# Mutating a minibinder against 6-carboxy-5,6,7,8-tetrahydropterin synthase

The target is bacterial 6-carboxy-5,6,7,8-tetrahydropterin synthase.

Target sequence: MPGVYEIYVKDHFAAAHALKGYDGNCSNMHGHNWEVEAYIQCTKLNKLGFGVDFMDVKAVLQDVLSKLDHTTLNDVAEFGSINPTSENISKFLYTELSRRLDTEYITVSKVMVIESPGCGSSYQEV

Starting binder sequence: RRYDYELVHVETYYEEDEDGNEVRYNLLIFSYEDDDGEYMLSFLLIVYYADGTFESYTEDEPDYNR

Folding the sequences together gives this model.
């Protein structure tokens, strides 16, 4: 099997969330300064040795995170019917990044969302 | 891109409307540095009405403590 390269970029966003119980009651609203790590696999390099430009990936990630930053996540359209848990946030970010970045040679492999130091979730597809 | 926001405060409080229905308020306060390097606060207030609708308001001001 040929090898793959993997690059990553990190960013963050600031937002509050509350988690609804099965009867629709919410937990108390609380906030986090969320850390995000996005991992991208590349199967080809260009002649300069790059699989993907870090600045392009950072710009896309920043644009996607702008939908979450400076919000209460429960009021973001994508979380209108699901709890904005770190699991669901990581899947949302993975999906948005994959739609914008995936090509024949470039694949978003994993997105990690760190809710607080030592606590986070990731989403990947196999 | 917007600014590098840091969330520094979250507060929830409740009031009653004219009909006695609960109105819920969420106040979020963010700090950031503007393009000129000035420290700023951004206030995000979300108001949740009894009918399930909500409205949001934002206001930014210099952080006079920094």
């Amino acid at each position: 099997m040929p090898g793959v390269y993997e690059i990553y970029v990190k960013d963050h966003f600031a937002a509050a969330h509350a988690l609804k119980g099965y009867d629709g009651n919410c937990s108390n609203m609380h906030g986090h300064n969320w850390e995000v790590e996005a991992y991208i696999q590349c199967t080809k390099l260009n002649k300069l040795g790059f699989g993907v430009d870090f600045m392009d990936v950072k710009a896309v990630l920043q644009d996607v995170l702008s939908k979450l930053d400076h919000t209460t996540l429960n009021d973001v359209a994508e979380f209108g019917s699901i709890n904005p848990t770190s699991e669901n946030i990581s899947k949302f970010l993975y999906t948005e990044l994959s739609r914008r970045l995936d090509t024949e040679y470039i694949t978003v492999s994993k997105v990690m969302v760190i809710e607080s130091p030592g606590c986070g979730s990731s989403y990947q597809e196999v | 891109r917007r600014y590098d926001y840091e969330l520094v405060h979250v507060e929830t409080y409740y009031e009653e409307d004219e009909d006695g229905n609960e109105v819920r308020y969420n106040l979020l306060i963010f700090s950031y540095e503007d393009d000129d390097g000035e420290y700023m606060l951004s206030f995000l207030l979300i108001v949740y009405y009894a009918d399930g609708t909500f409205e949001s308001y934002t206001e930014d001001e210099p952080d006079y403590n920094r």

All structures and outcomes here are computed rather than measured, with each effect inferred by comparing modelled interfaces.

## Variant 1

Is leucine in place of the binder's Phe30 a predicted upgrade over the starting design, the first baseline?

Prediction: No, it's a large downgrade. Phe30, on the second strand, rests against the target's Ala14 and His70. Leucine yields no reliable binding pose, suggesting that the broad aromatic ring matters.

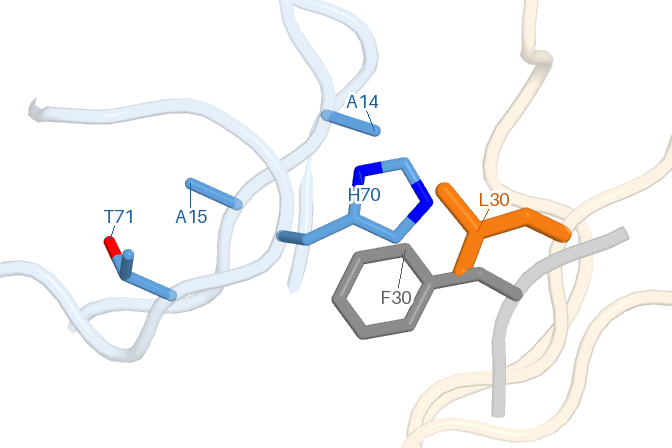
Leucine in place of Phe30 near target Ala14 and His70, with the old side chain gray, the new one orange and target residues blue. Throughout, dashed lines are the polar contacts of just the one model drawn; only those that persist from model to model count as bonds in the text.

## Variant 2

Which tag fits asparagine in place of the binder's Glu6: better, worse or tie?

Prediction: Tie. Glu6, on the first strand, only grazes the target's Ala14 and Asn33. Asparagine hydrogen-bonds to Asn33, while the binder's Leu7 loses contact with target Ala16. The baseline stays.

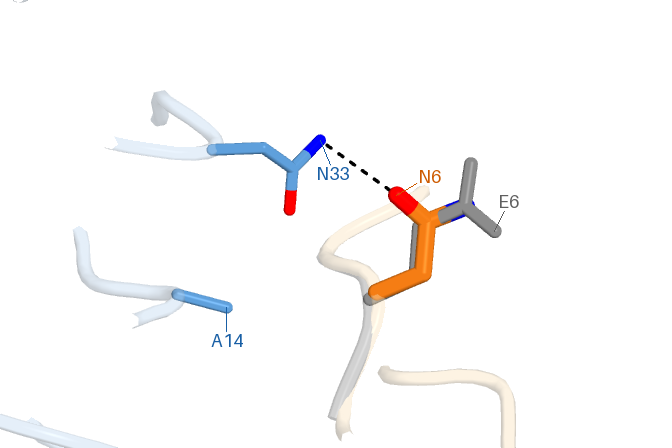
Asparagine in place of Glu6, with target Ala14 and Asn33.

## Variant 3

Does lysine in place of the binder's Leu28 push predicted affinity up or down?

Prediction: Down, sharply. Leu28, on the second strand, sits against target Ala16. With lysine the binder has no dependable placement, perhaps because a charge is costly beside that nonpolar methyl group.

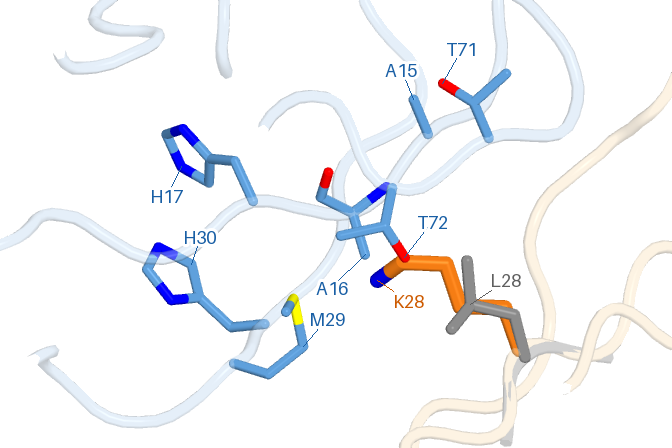
Lysine in place of Leu28, overlaid on the baseline pose near target Ala16, Thr71 and Thr72.

## Variant 4

Is leucine in place of the binder's Phe54 an upgrade for modelled binding?

Prediction: No, it's a sideways move. Phe54, on the fourth strand, leans on target Asp75, which leucine hardly reaches. That contact seems to add little, and the baseline stays.

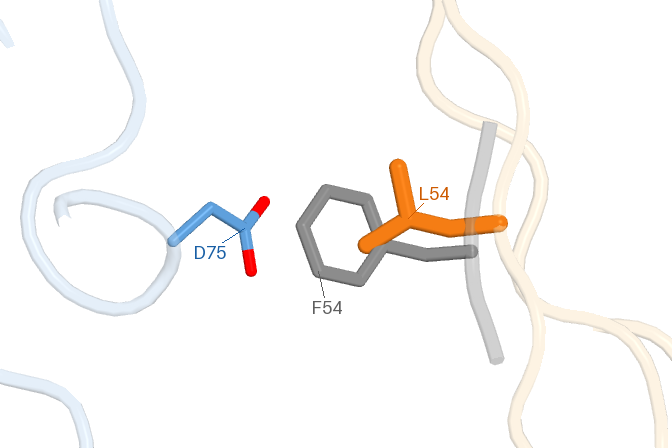
Leucine in place of Phe54, with target Asp75.

## Variant 5

Better, worse or tie for aspartate in place of the binder's Glu6?

Prediction: Tie. Like asparagine, the shorter acid trades faint contact with target Ala14 and Asn33 for a hydrogen bond to Asn33. Charged or neutral, the bond brings no evident gain.

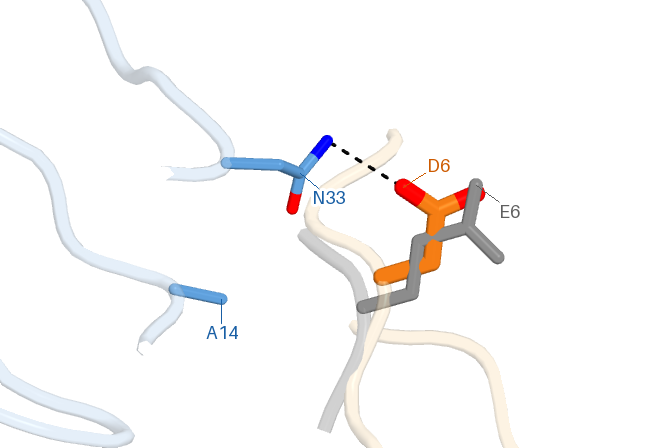
Aspartate in place of Glu6, with target Ala14 and Asn33.

## Variant 6

Which way does asparagine in place of the binder's Asp4 move expected affinity?

Prediction: Up. Both side chains lie against target His12 from the binder's opening loop, so the contacts don't explain the gain. Shedding a negative charge near the target's acidic Asp11 may help. This variant becomes the baseline.

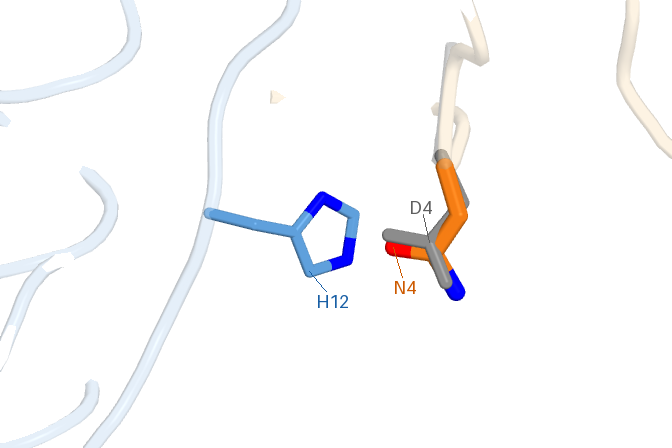
Asparagine in place of Asp4, with target His12.

## Variant 7

With Asn4 now present, is leucine in place of the binder's Phe30 a predicted upgrade?

Prediction: No, it's a large downgrade again. Without the ring against target Ala14 and His70, the pose is uncertain, and Asn4 does not compensate.

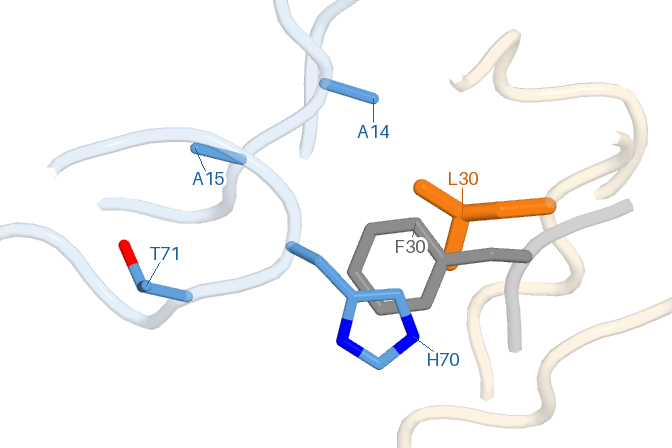
Leucine in place of Phe30, with target Ala14, Ala15 and His70.

## Variant 8

Which tag fits serine in place of the binder's Arg1 together with phenylalanine in place of its Leu28?

Prediction: Worse, by far. At the start of the chain, Arg1 forms salt bridges with target Asp11 and Asp69 and hydrogen bonds with His12 and Gln62. Serine lacks its charge and reach, while phenylalanine may crowd target Ala16. No trustworthy pose emerges, and either mutation could be responsible.

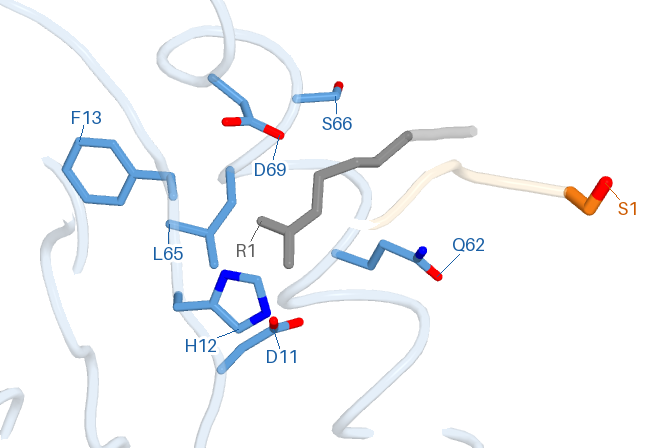
Serine in place of Arg1, overlaid on the baseline pose near target Asp11, His12, Gln62 and Asp69.

## Variant 9

Do histidine in place of the binder's Arg1 and leucine in place of its Phe30 push predicted affinity up or down?

Prediction: Down, steeply, with no reliable pose. Histidine, shorter and mostly neutral, is an unlikely substitute in the salt bridges to target Asp11 and Asp69. Leucine at 30 is already damaging alone, however, so histidine's share is unknown.

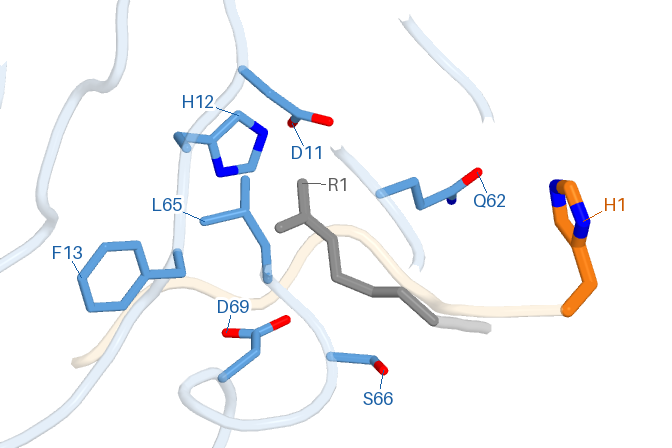
Histidine in place of Arg1, overlaid on the baseline pose near target Asp11 and Asp69.

## Variant 10

Is tyrosine in place of the binder's Phe30 an upgrade for modelled binding?

Prediction: No, it's a large downgrade. Tyrosine keeps the ring and adds only a hydroxyl, yet the pose becomes doubtful. The space by target Ala14 and His70 may lack room or a partner for that group.

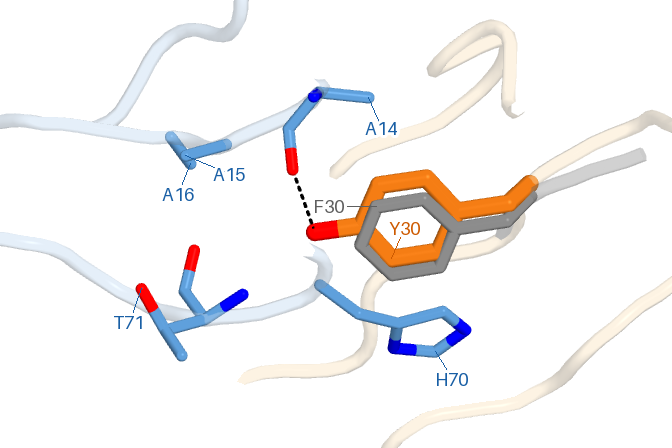
Tyrosine in place of Phe30, with target Ala14, Ala16 and His70.

## Variant 11

Better, worse or tie for glutamine in place of both Arg1 and Phe30 on the binder?

Prediction: Much worse, with no credible placement. The pair removes both the charge facing target Asp11 and Asp69 and the ring against Ala14 and His70. Their costs cannot be separated.

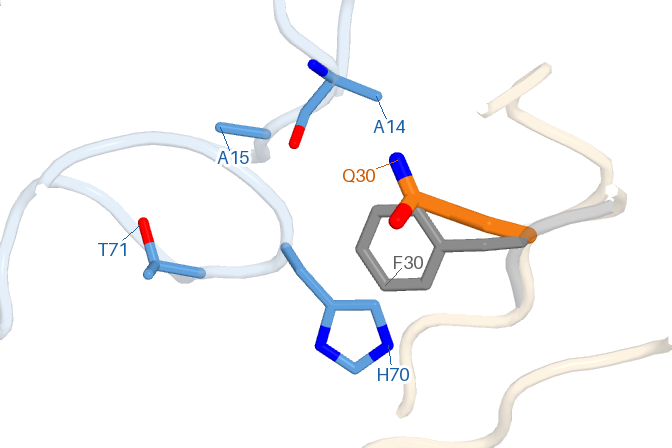
Glutamine in place of Phe30, overlaid on the baseline pose near target Ala14 and His70.

## Variant 12

Which way does alanine in place of the binder's Val10 move expected affinity?

Prediction: Far down. Val10, on the first strand, nestles against target Met29 and His30, whereas alanine merely brushes Gly31. The binder's Leu44 also loses target His70. Valine's branched side chain probably helps seat the sheet.

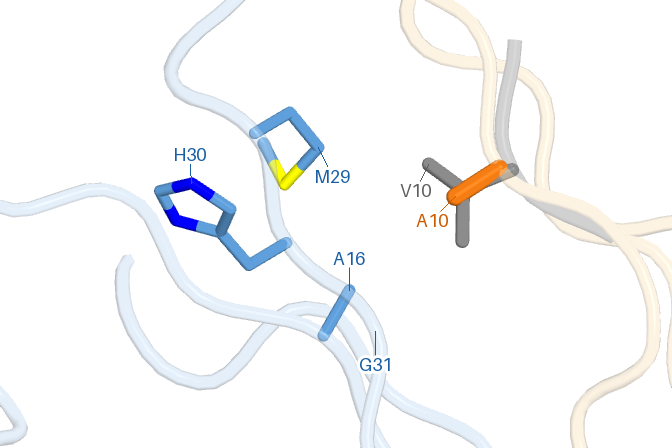
Alanine in place of Val10, with target Met29, His30 and Gly31.

## Variant 13

Is aspartate in place of the binder's Asn4, with glycine in place of its Val10, a predicted upgrade?

Prediction: No, it's a large downgrade, and the pose is unresolved. Aspartate undoes the earlier gain beside target His12. Glycine leaves no side chain for target Met29 and His30 and may loosen the strand. Both plausibly contribute.

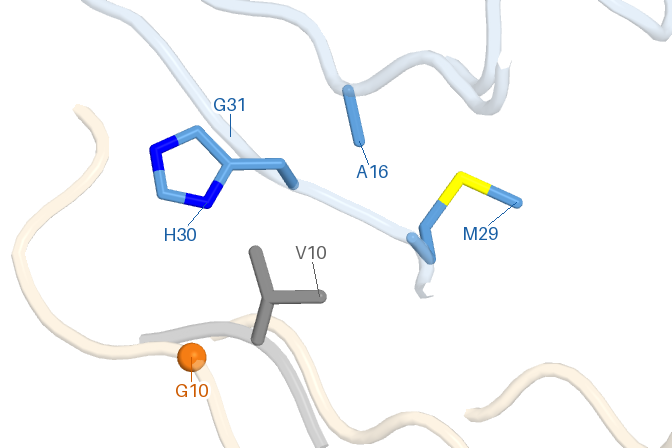
Glycine in place of Val10, with target Met29, His30 and Gly31.

## Variant 14

Which tag fits glutamine in place of the binder's Leu28?

Prediction: Worse, by a wide margin. Glutamine still touches target Ala16 and adds hydrogen bonds to Thr72 and the backbones of Ala16 and Thr71. The binder's Leu7 and Asn26 gain contacts too, though its Val10 loses target His30. The new bonds may not repay the cost of stripping water from a polar amide.

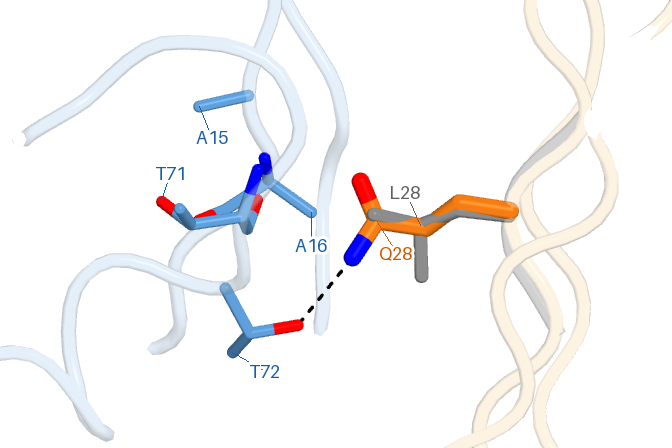
Glutamine in place of Leu28, with target Ala16, Thr71 and Thr72.

## Variant 15

Does glutamine in place of the binder's Val10 push predicted affinity up or down?

Prediction: Down. Glutamine gives up target Met29 and His30 for contact and a hydrogen bond with the Gly31 backbone. The binder's Tyr48 trades target Asp75 for Cys26, and its Leu44 loses target His70. Despite a few new contacts, valine's compact nonpolar fit again seems preferable.

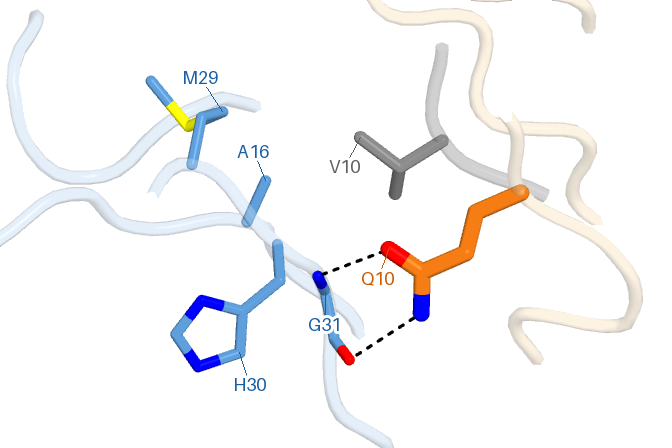
Glutamine in place of Val10, with target Met29, His30 and Gly31.

## Variant 16

Is isoleucine in place of the binder's Phe54 an upgrade for modelled binding?

Prediction: No, it's a sideways move. Like leucine, isoleucine keeps only slight contact with target Asp75, so the ring appears dispensable. The baseline still carries Asn4 as its only mutation.

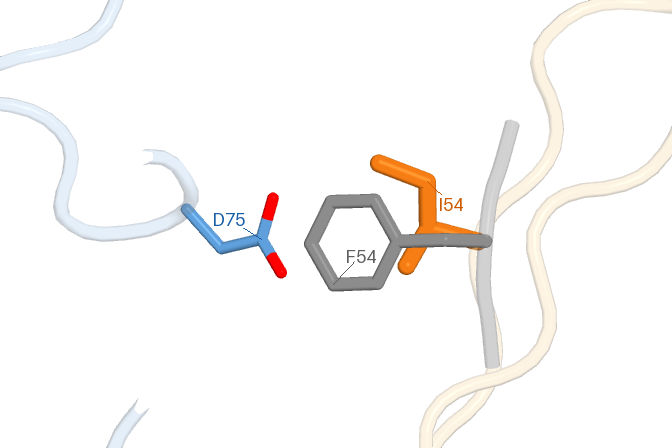
Isoleucine in place of Phe54, with target Asp75.

## Variant 17

Better, worse or tie for valine in place of the binder's Leu28 together with tyrosine in place of its Thr58?

Prediction: Better. Valine preserves the nonpolar contact with target Ala16. On the fourth strand, Thr58 scarcely reaches target His70, but the longer tyrosine lies against it and hydrogen-bonds to its backbone. The binder's Leu7 gains target His32, while its Leu44 loses His70. Neither mutation can be credited alone, and both join the baseline.

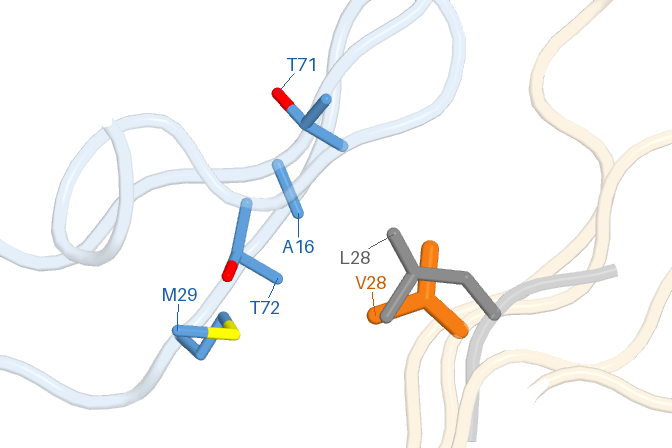
Valine in place of Leu28, with target Ala16, Thr71 and Thr72.

## Variant 18

Which way does phenylalanine in place of the binder's Leu7 move expected affinity?

Prediction: Up. On the first strand, phenylalanine keeps leucine's contact with target Gly31 and its backbone hydrogen bond to Asn33, but drops His32. The binder's Phe30 now also meets target Ala15. The ring may settle this patch more snugly, though the contacts only partly explain the gain. The mutation is kept.

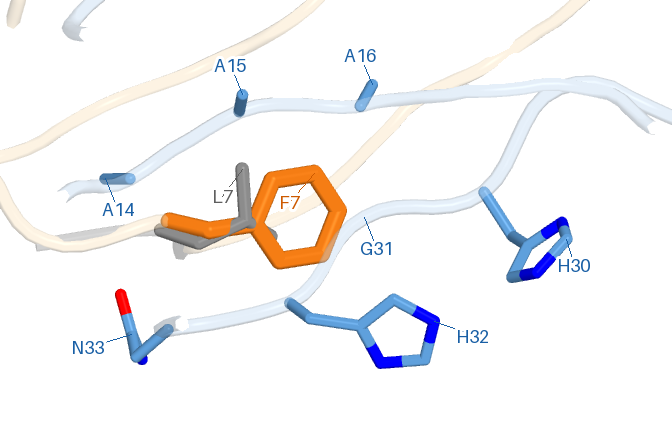
Phenylalanine in place of Leu7, with target Gly31, His32 and Asn33.

## What does this target want from a binder?

The best design carries Asn4, Phe7, Val28 and Tyr58. It is predicted to bind far better than the starting design, with a confidently modelled interface.

Final binder sequence: RRYNYEFVHVETYYEEDEDGNEVRYNLVIFSYEDDDGEYMLSFLLIVYYADGTFESYYEDEPDYNR

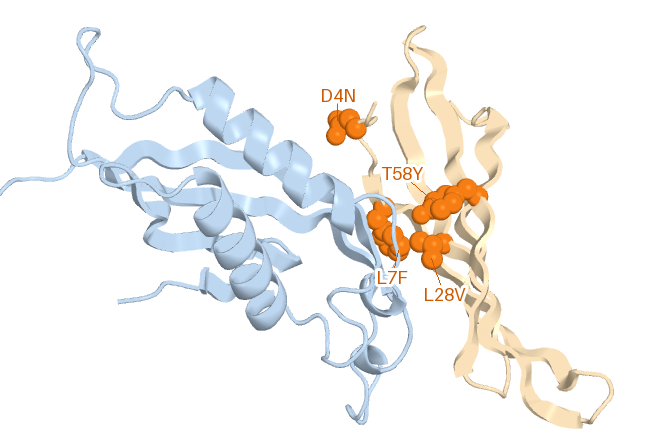
The final complex, with the target pale blue, the binder pale orange and side chains that differ from the start as orange spheres.

The predictions favor a nonpolar center on the binder's sheet: Phe30 against target Ala14, Ala15 and His70, Val10 against target Met29 and His30, and Phe7 against target Gly31. Binder position 28 appears to need an aliphatic side chain, leucine or valine, against target Ala16.

Around that center, they favor neutral Asn4 beside target His12 and, at least alongside Val28, Tyr58 against target His70. The binder's Ser42 and Tyr48 hydrogen-bond to target His70 and Asp75 respectively, though neither is varied. An arginine pairs with target Asp11 and Asp69, a role that passes from Arg1 to Arg2 in the final model, but no variant isolates its value.

Binder positions 6 and 54 tolerate the conservative mutations tried. The predictions argue against replacing Phe30, even with tyrosine, against shrinking Val10, and against polar side chains at 10 or 28, even ones that add hydrogen bonds.